Side-chain replacements in a minibinder against a polyketide cyclase

The target was a polyketide cyclase from Alphaproteobacteria.

Target sequence: MRMTLAAALVFAALGSPALASDQETVRAFYTDVLTDPAGTTEERYYELFSPDVVSIPAPPGGEGAQGMLNTIAFLGQVVPDLVWEPQEIIDLDDGRFVVRSLFRGTPVGPFFGVDPATGKSFEAMSIDILTVENGRIVLTYHLEDWTSVVAQLTAE

Starting binder sequence: RRRFDFDFADFSGFDFKNFKEPKTPEEAEAMLREMLERLKSMGDDDEDRQTLLRALFFLSMILYYLSQ

Predicted complex (target, then binder):
């Protein structure tokens, strides 16, 4: 009868298949937070990000996690159709990931001060370097081609 | 009611000794127009470009919340 308890413990350990890989966490930043930003919840955000996350440069909405959440809330209001699509996710095998993305949208409010009445859309590239620790993003280096975004929104 | 946590002291593309955060939508719109014109006149290698783009993004957030 002693094998019954050992078998139950093994089965219980194998019964937790829902753990996300670090690459799934990285991808979810783009699919669950940046894309459809009005749908982003603080609950989902903190599943992916450490509360102590650092972003470099600081987000436009302020430093850290609250700054990123403020920025996401703004994007949800002025670019509600925003899609941020990873093109390449490179695992550096030390907890860091390099992500090259395309992001696109059609502003419905002033974005970079550009009047949305023109109905113009943008598509541009971003590159991020993300550090994951204990299953959460703790550091982001990020660069977006905002020059291209403004050029597309202001083109005649 | 939303509040920004952004510190304008981090922007170098504007004269900070005369800079004041806009308090009305009209002030924010005027600043954004001026900064967009400056961006259009910049060369591709102007070191202030990235700072000005971040300021434009931030001021767009300010304008949106002032207009609520």
């Amino acid at each position: 009868m002693r094998m019954t308890l050992a078998a139950a413990l093994v089965f219980a350990a194998l019964g937790s298949p829902a753990l996300a890989s670090d690459q799934e966490t990285v991808r979810a930043f783009y699919t669950d937070v940046l894309t459809d930003p009005a749908g982003t919840t603080e609950e989902r955000y903190y599943e992916l990000f450490s509360p102590d996350v650092v972003s470099i440069p600081a987000p436009p909405g302020g430093e850290g996690a609250q700054g990123m959440l403020n920025t996401i809330a703004f994007l949800g209001q002025v670019v509600p159709d925003l899609v941020w699509e990873p093109q390449e996710i490179i695992d550096l095998d030390d907890g860091r990931f390099v992500v090259r993305s395309l992001f696109r949208g059609t502003p419905v409010g002033p974005f970079f001060g550009v009047d949305p009445a023109t109905g113009k859309s943008f598509e541009a590239m971003s590159i991020d370097i993300l550090t994951v620790e204990n299953g959460r993003i703790v550091l982001t280096y990020h660069l977006e081609d905002w020059t291209s975004v403004v050029a597309q929104l202001t083109a005649e | 009611r939303r509040r920004f946590d952004f510190d304008f002291a981090d922007f170098s593309g504007f004269d900070f000794k005369n800079f004041k955060e806009p308090k009305t939508p009209e002030e924010a719109e005027a600043m954004l127009r001026e900064m967009l014109e400056r961006l259009k006149s910049m060369g591709d290698d102007d070191e202030d470009r990235q700072t000005l783009l971040r300021a434009l993004f931030f001021l767009s957030m300010i304008l949106y919340y002032l207009s609520q």

Every structure and outcome described here was predicted by computation, and none has been tested in the laboratory.

The first design carried L36A, in the binder's first helix, and ranked lower than the starting sequence, which served as the reference until a design outranked it. Leu36 had rested against Gly113 and Val114 in a loop of the target. Alanine kept no stable contact there, and the binder's nearby Leu39 also lost its hold on target Val150. A methyl group was probably too short to reach the loop and support the packing around it. Leu36 was retained.

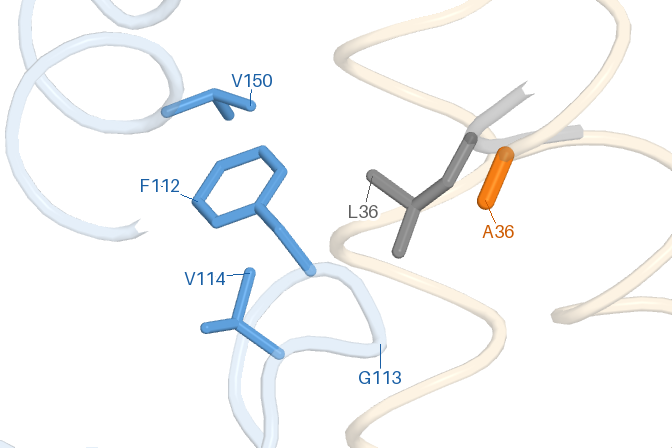
L36A beside target Phe112, Gly113, Val114 and Val150, with the old side chain in gray, the new one in orange and target residues in blue. These views use one predicted model apiece and draw its polar contacts as dashes; the text counts only contacts that most of the models share.

Made together, F6L, F57M and F58E were predicted to weaken binding. Phe57, in the binder's second helix, had lain among target Pro60, Thr71, Phe74, Leu75, Phe111, Phe112 and Trp146, of which methionine reached only Pro60, Phe74 and Phe112. In a binder loop, Leu6 gave up the contact that Phe6 had made with Pro60, while Glu58 settled against that proline more fully than Phe58 had. The loss of a ring from a largely aromatic pocket was a plausible cause, although its effect could not be separated from those of the other replacements. None was kept.

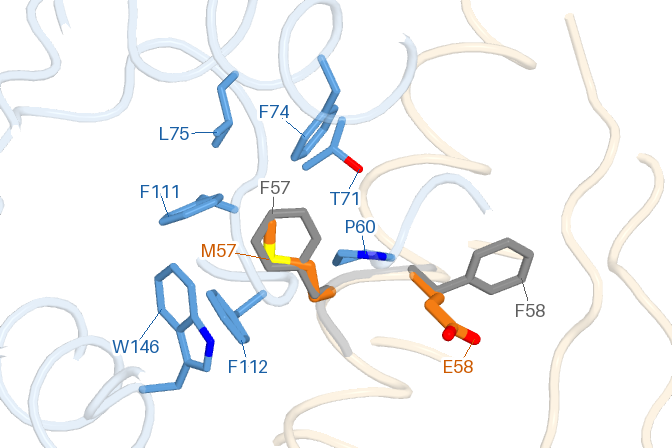
F57M and F58E with target residues including Pro60, Phe74, Phe111, Phe112 and Trp146.

A design combining R2V, F57I and M61L ranked far worse and was set aside. In the reference, the binder's loop residue Arg2 only grazed target Ala73, whereas Phe57 filled the aromatic pocket and Met61 lay against target Pro60, Gly61 and Phe74. The variant could not be placed reliably on the target, so its contacts were unknown. Putting branched aliphatic side chains at two central positions, one helical turn apart, may have spoiled the fit, but no single replacement could be blamed.

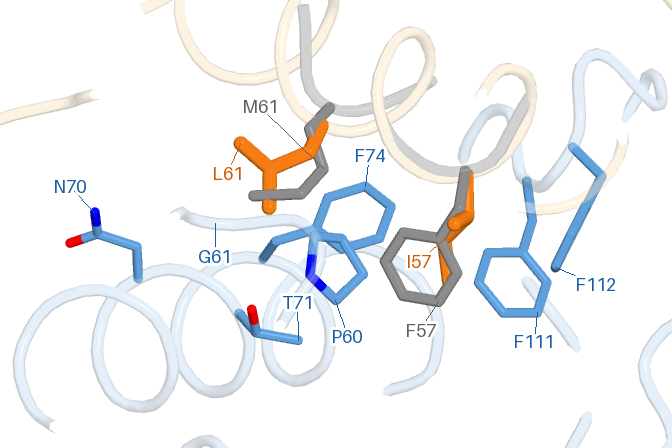
F57I and M61L with target residues including Pro60, Gly61, Phe74, Phe111 and Phe112.

The replacement N18E left the ranking about the same. Position 18 lay in a binder loop, where neither asparagine nor glutamate made lasting contact with the target, so the added negative charge presumably had no partner to attract or repel. A contact appeared elsewhere, between binder Lys40 and target Thr154, without evident benefit. The starting sequence remained the reference.

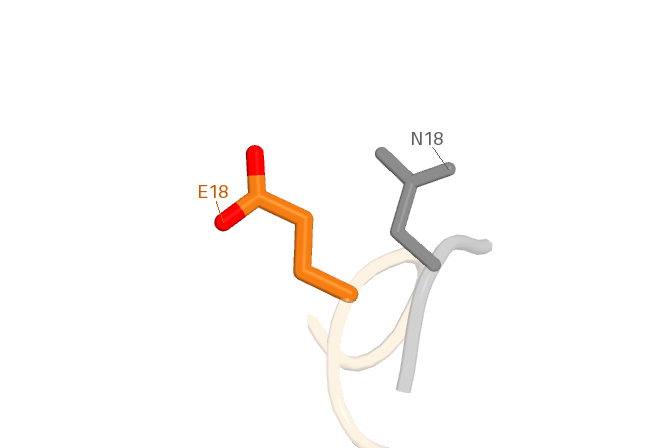
N18E, with no target residue near enough to be drawn.

With R2M, L36F and Q50E, the binder was far inferior by the score. Before the change, its Arg2 had brushed target Ala73, its Gln50 had sat at the edge of target Leu143 and Thr147, and its Leu36 had leaned on target Gly113 and Val114. No dependable bound arrangement emerged afterward. A rigid ring at position 36 might have crowded the target loop, or a charge at position 50 might have been costly to shield from water, but there were no new contacts against which to test either idea. All three replacements were dropped.

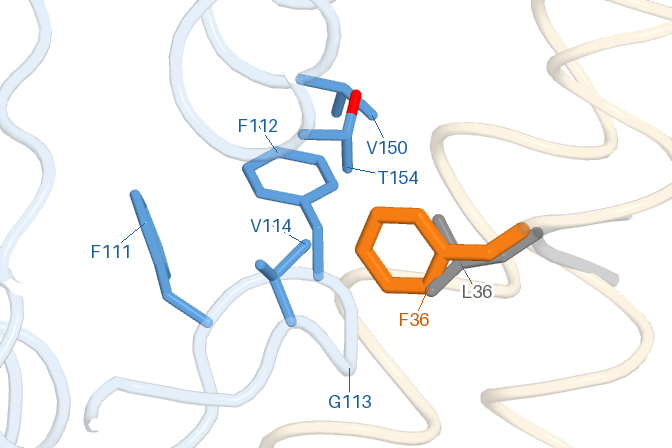
L36F, with the variant overlaid on the earlier design's pose, near target residues including Gly113, Val114, Val150 and Thr154.

F58V, in the second helix, was predicted to strengthen binding. The large ring of Phe58 had made only glancing contact with target Pro60, whereas the smaller valine sat directly against it. Proline presents a compact nonpolar surface, and a short branched side chain probably met it more easily from this point on the helix than a projecting ring could. This design became the reference.

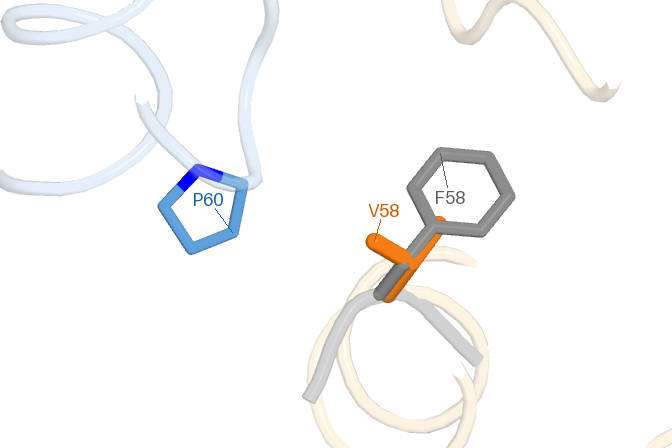
F58V next to target Pro60.

Adding D5E to the Val58 binder made no appreciable difference to its rank. Asp5, in a binder loop, had no persistent contact with the target, and glutamate, longer by one methylene group, just reached target Gly61. The charge was conserved, and so marginal a contact apparently added little. The replacement was not carried forward.

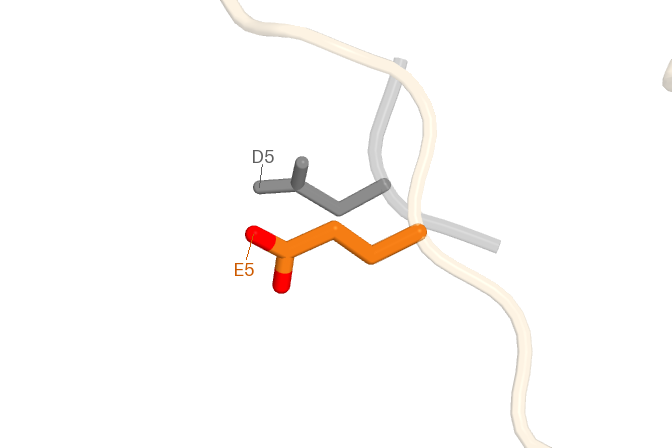
D5E, shown without target residues because none lies close enough to be drawn.

The design bearing L53F ranked lower than the reference. Leucine at this second-helix position lay against target Phe112, Trp146, Thr147 and Val150, and phenylalanine touched the same residues, so the contacts alone did not explain the result. Aromatic neighbors can favor another ring, but only if there is room for it at a suitable angle. The site may have been too tight for that, and Leu53 stayed.

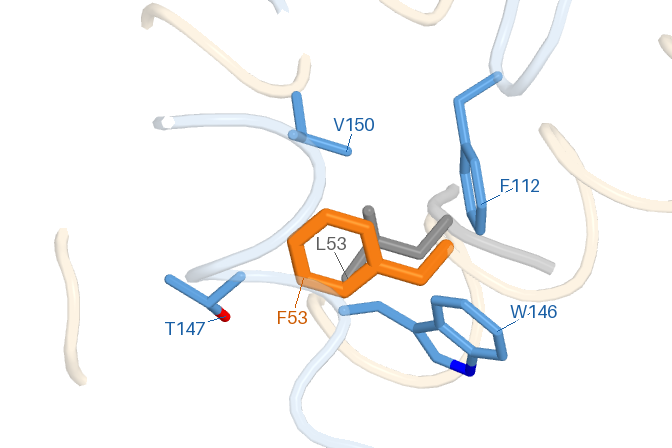
L53F among target Phe112, Trp146, Thr147 and Val150.

Near the end of the second helix, Y64W gave a design that was superior by the score. Tyr64 had rested on Phe74 and Gln77 of a target helix and formed a hydrogen bond with Gln77. Tryptophan lacked that bond in this model, but it kept both packing partners and extended to Ala73. The binder's Met61 also gained contact with target Thr71. The broader indole ring probably covered the surface of the target helix more completely. Trp64 joined Val58 in the new reference.

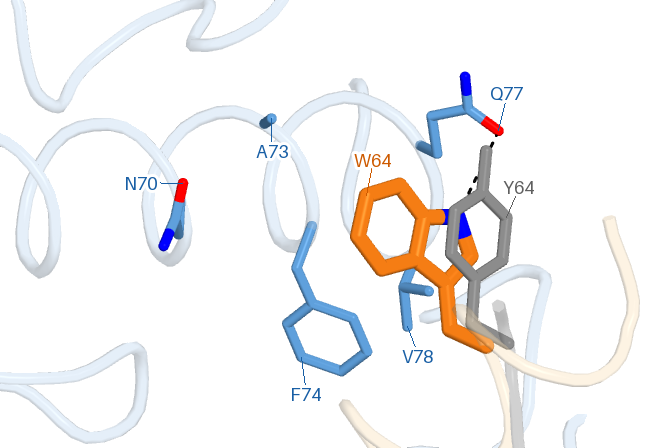
Y64W alongside target Asn70, Ala73, Phe74, Gln77 and Val78.

Binding was predicted to weaken with V58D. Where valine had fitted against target Pro60, aspartate scarcely reached it. Elsewhere, binder Ser60 lost its hydrogen bond to the backbone of target Gly113, though binder Leu36 picked up a contact with target Thr154. Aspartate is close to valine in size, but it is strongly hydrated and offers little nonpolar surface, which likely made it a poor partner for the proline ring. Val58 was kept.

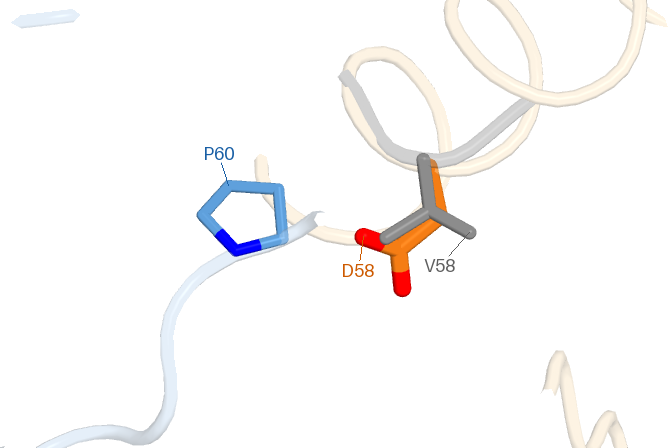
V58D next to target Pro60.

The combination of K40L, V58D and M61F ranked far lower than the reference. In the first helix, Leu40 touched target Thr154 as lysine had, and in the second, Asp58 again made little contact with target Pro60. Phe61 preserved methionine's contacts with target Pro60, Gly61, Asn70 and Phe74 but not Thr71. The binder moved on the target, and its Phe57 also parted from Thr71. Because V58D alone had cost less, the other replacements seemed to add to the penalty in this combination, though their shares could not be told apart. The reference was unchanged.

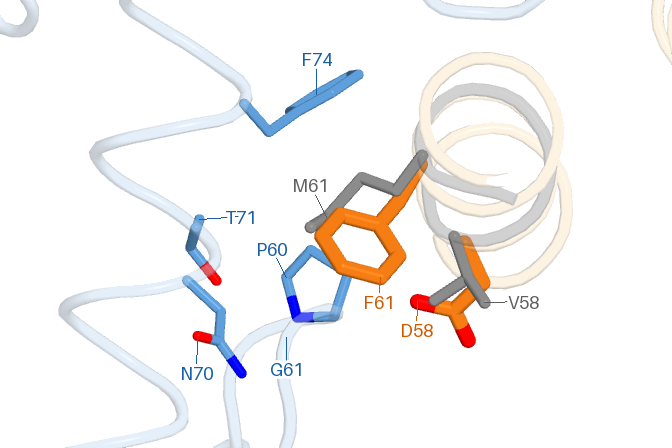
M61F and V58D with target Pro60, Gly61, Asn70, Thr71 and Phe74.

S60Q, in the second helix, was inferior by the score. The binder's Ser60 had touched target Phe74 while forming hydrogen bonds to the backbone of target Phe112 and Gly113. Glutamine kept the Phe74 contact and the bond to Phe112, and it reached Phe111, but the bond to Gly113 disappeared and the binder shifted. Along its first helix, Leu32, Leu36 and Leu39 lost contact with target Gly113, Val114 and Val150, respectively. The longer side chain probably needed more room against the target backbone and displaced the surrounding interface. Serine was retained.

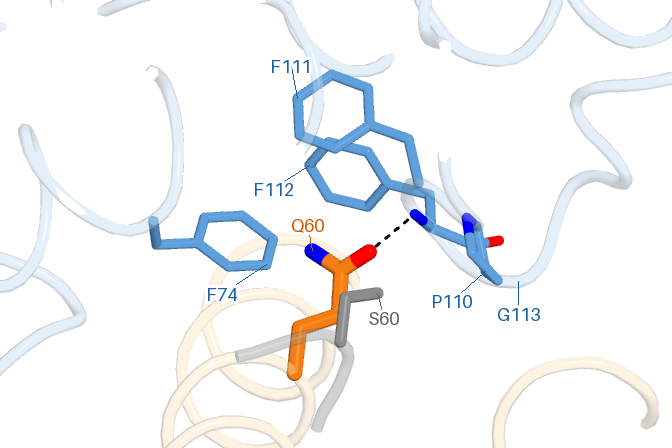
S60Q with target Phe74, Pro110, Phe111, Phe112 and Gly113.

A design with L53V ranked about level with the reference. Valine still met target Phe112, Trp146 and Thr147 but fell short of Val150. The contact of binder Leu36 with target Val114 was also lost, as was the hydrogen bond from binder Ser60 to target Gly113, with no clear penalty. Taken with L53F, this suggested that the site tolerated a smaller aliphatic side chain more readily than a larger aromatic one. The reference kept leucine.

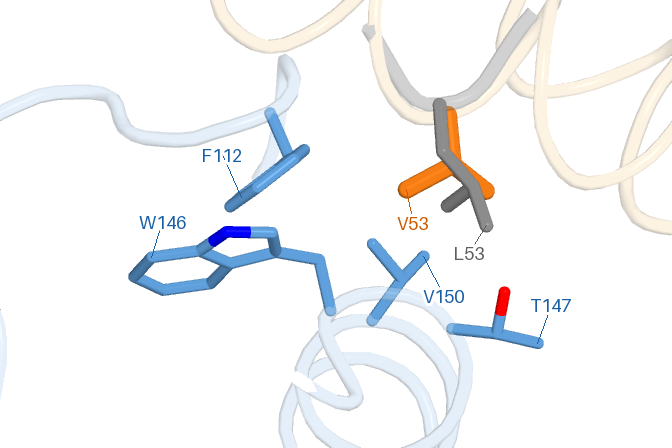
L53V among target Phe112, Trp146, Thr147 and Val150.

When L32G, L39Y and M61F were introduced together, the design ranked higher and became the reference. In the first helix, Gly32 retained only a trace of leucine's contact with target Gly113, and Tyr39 took over the contact with target Val150. In the second, Phe61 lay against target Pro60, Gly61, Asn70 and Phe74, without methionine's reach to Thr71. Binder Leu36 gained target Thr154 as Lys40 left it, and Trp64 gained target Val78, while Phe57 lost target Thr71 and Ser60 lost its bond to target Gly113.

The rings at positions 39 and 61 may have covered their nonpolar partners more fully, but the mixed gains and losses gave no clear explanation, and no replacement was tested alone. M61F had also been part of a design that ranked far lower, so its value could not be judged apart from the replacements that accompanied it.

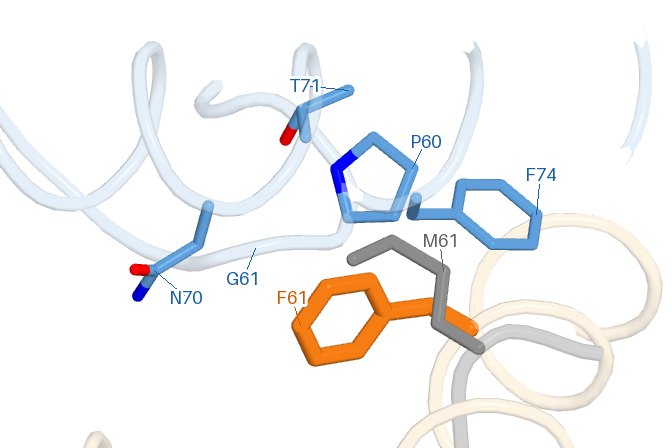
M61F with target Pro60, Gly61, Asn70, Thr71 and Phe74.

R49A was predicted to leave binding essentially unchanged. In the reference, Arg49 of the second helix only skimmed target Thr147, and alanine had no regular contact with the target. That a long, charged side chain could be removed with so little effect suggested that it contributed little at this edge of the interface. The replacement was not adopted.

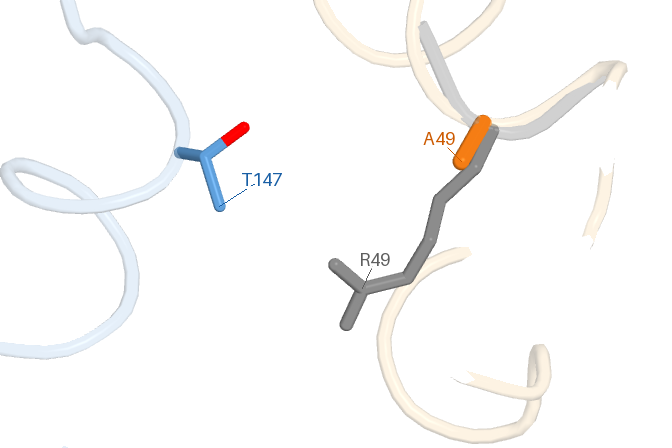
R49A near target Thr147.

N18E, this time made in the binder carrying Gly32, Tyr39 and Phe61, ranked neither clearly better nor clearly worse. As before, neither side chain at this loop position engaged the target in a sustained way, which probably accounted for the lack of effect. Asn18 remained.

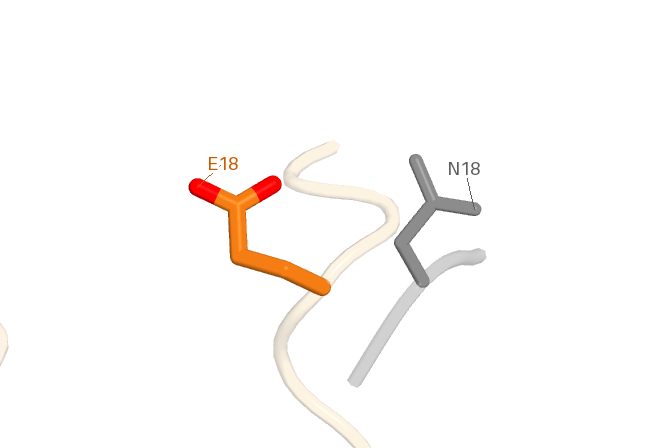
N18E in the binder, with no target residue within drawing distance.

The best design overall therefore carried L32G, L39Y, F58V, M61F and Y64W. It ranked far higher than the starting binder, and its interface was predicted with confidence.

Final binder sequence: RRRFDFDFADFSGFDFKNFKEPKTPEEAEAMGREMLERYKSMGDDDEDRQTLLRALFVLSFILWYLSQ

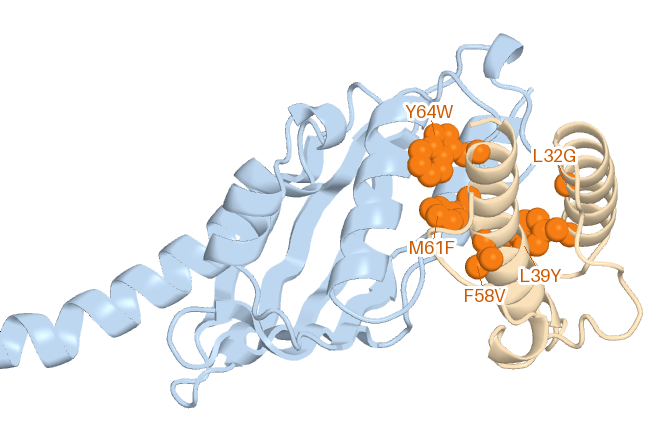
The whole final complex, with the target in pale blue, the binder in pale orange and the side chains that differ from the start as orange spheres.

For this target, the predictions favored a mostly nonpolar face on the binder's second helix. At its center, Phe57 occupied the pocket formed by target Pro60, Phe74, Phe111, Phe112 and Trp146, and both designs that replaced it ranked lower, although each carried other changes. Single replacements supported a compact nonpolar residue such as valine at position 58 against target Pro60, a broad tryptophan ring at 64 over target Ala73, Phe74 and Gln77, and leucine or valine at 53 beside target Phe112 and Trp146. Position 60 was better served by a small serine that could hydrogen-bond to the target backbone at Phe112. Binder Gln50, Leu56 and Leu63 completed this face at target Thr147, Phe112 and Pro110, respectively, but were not tested individually.

On the first helix, the predictions favored leucine at 36 to reach target Gly113 and Val114. Tyr39 and Gly32, along with Phe61 on the second helix, were supported only as a set, while positions 5, 18 and 49 were indifferent to the replacements tried. The changes to avoid, by these predictions, were shortening Leu36 to alanine, enlarging Leu53 to phenylalanine, placing aspartate at 58 and lengthening Ser60 to glutamine.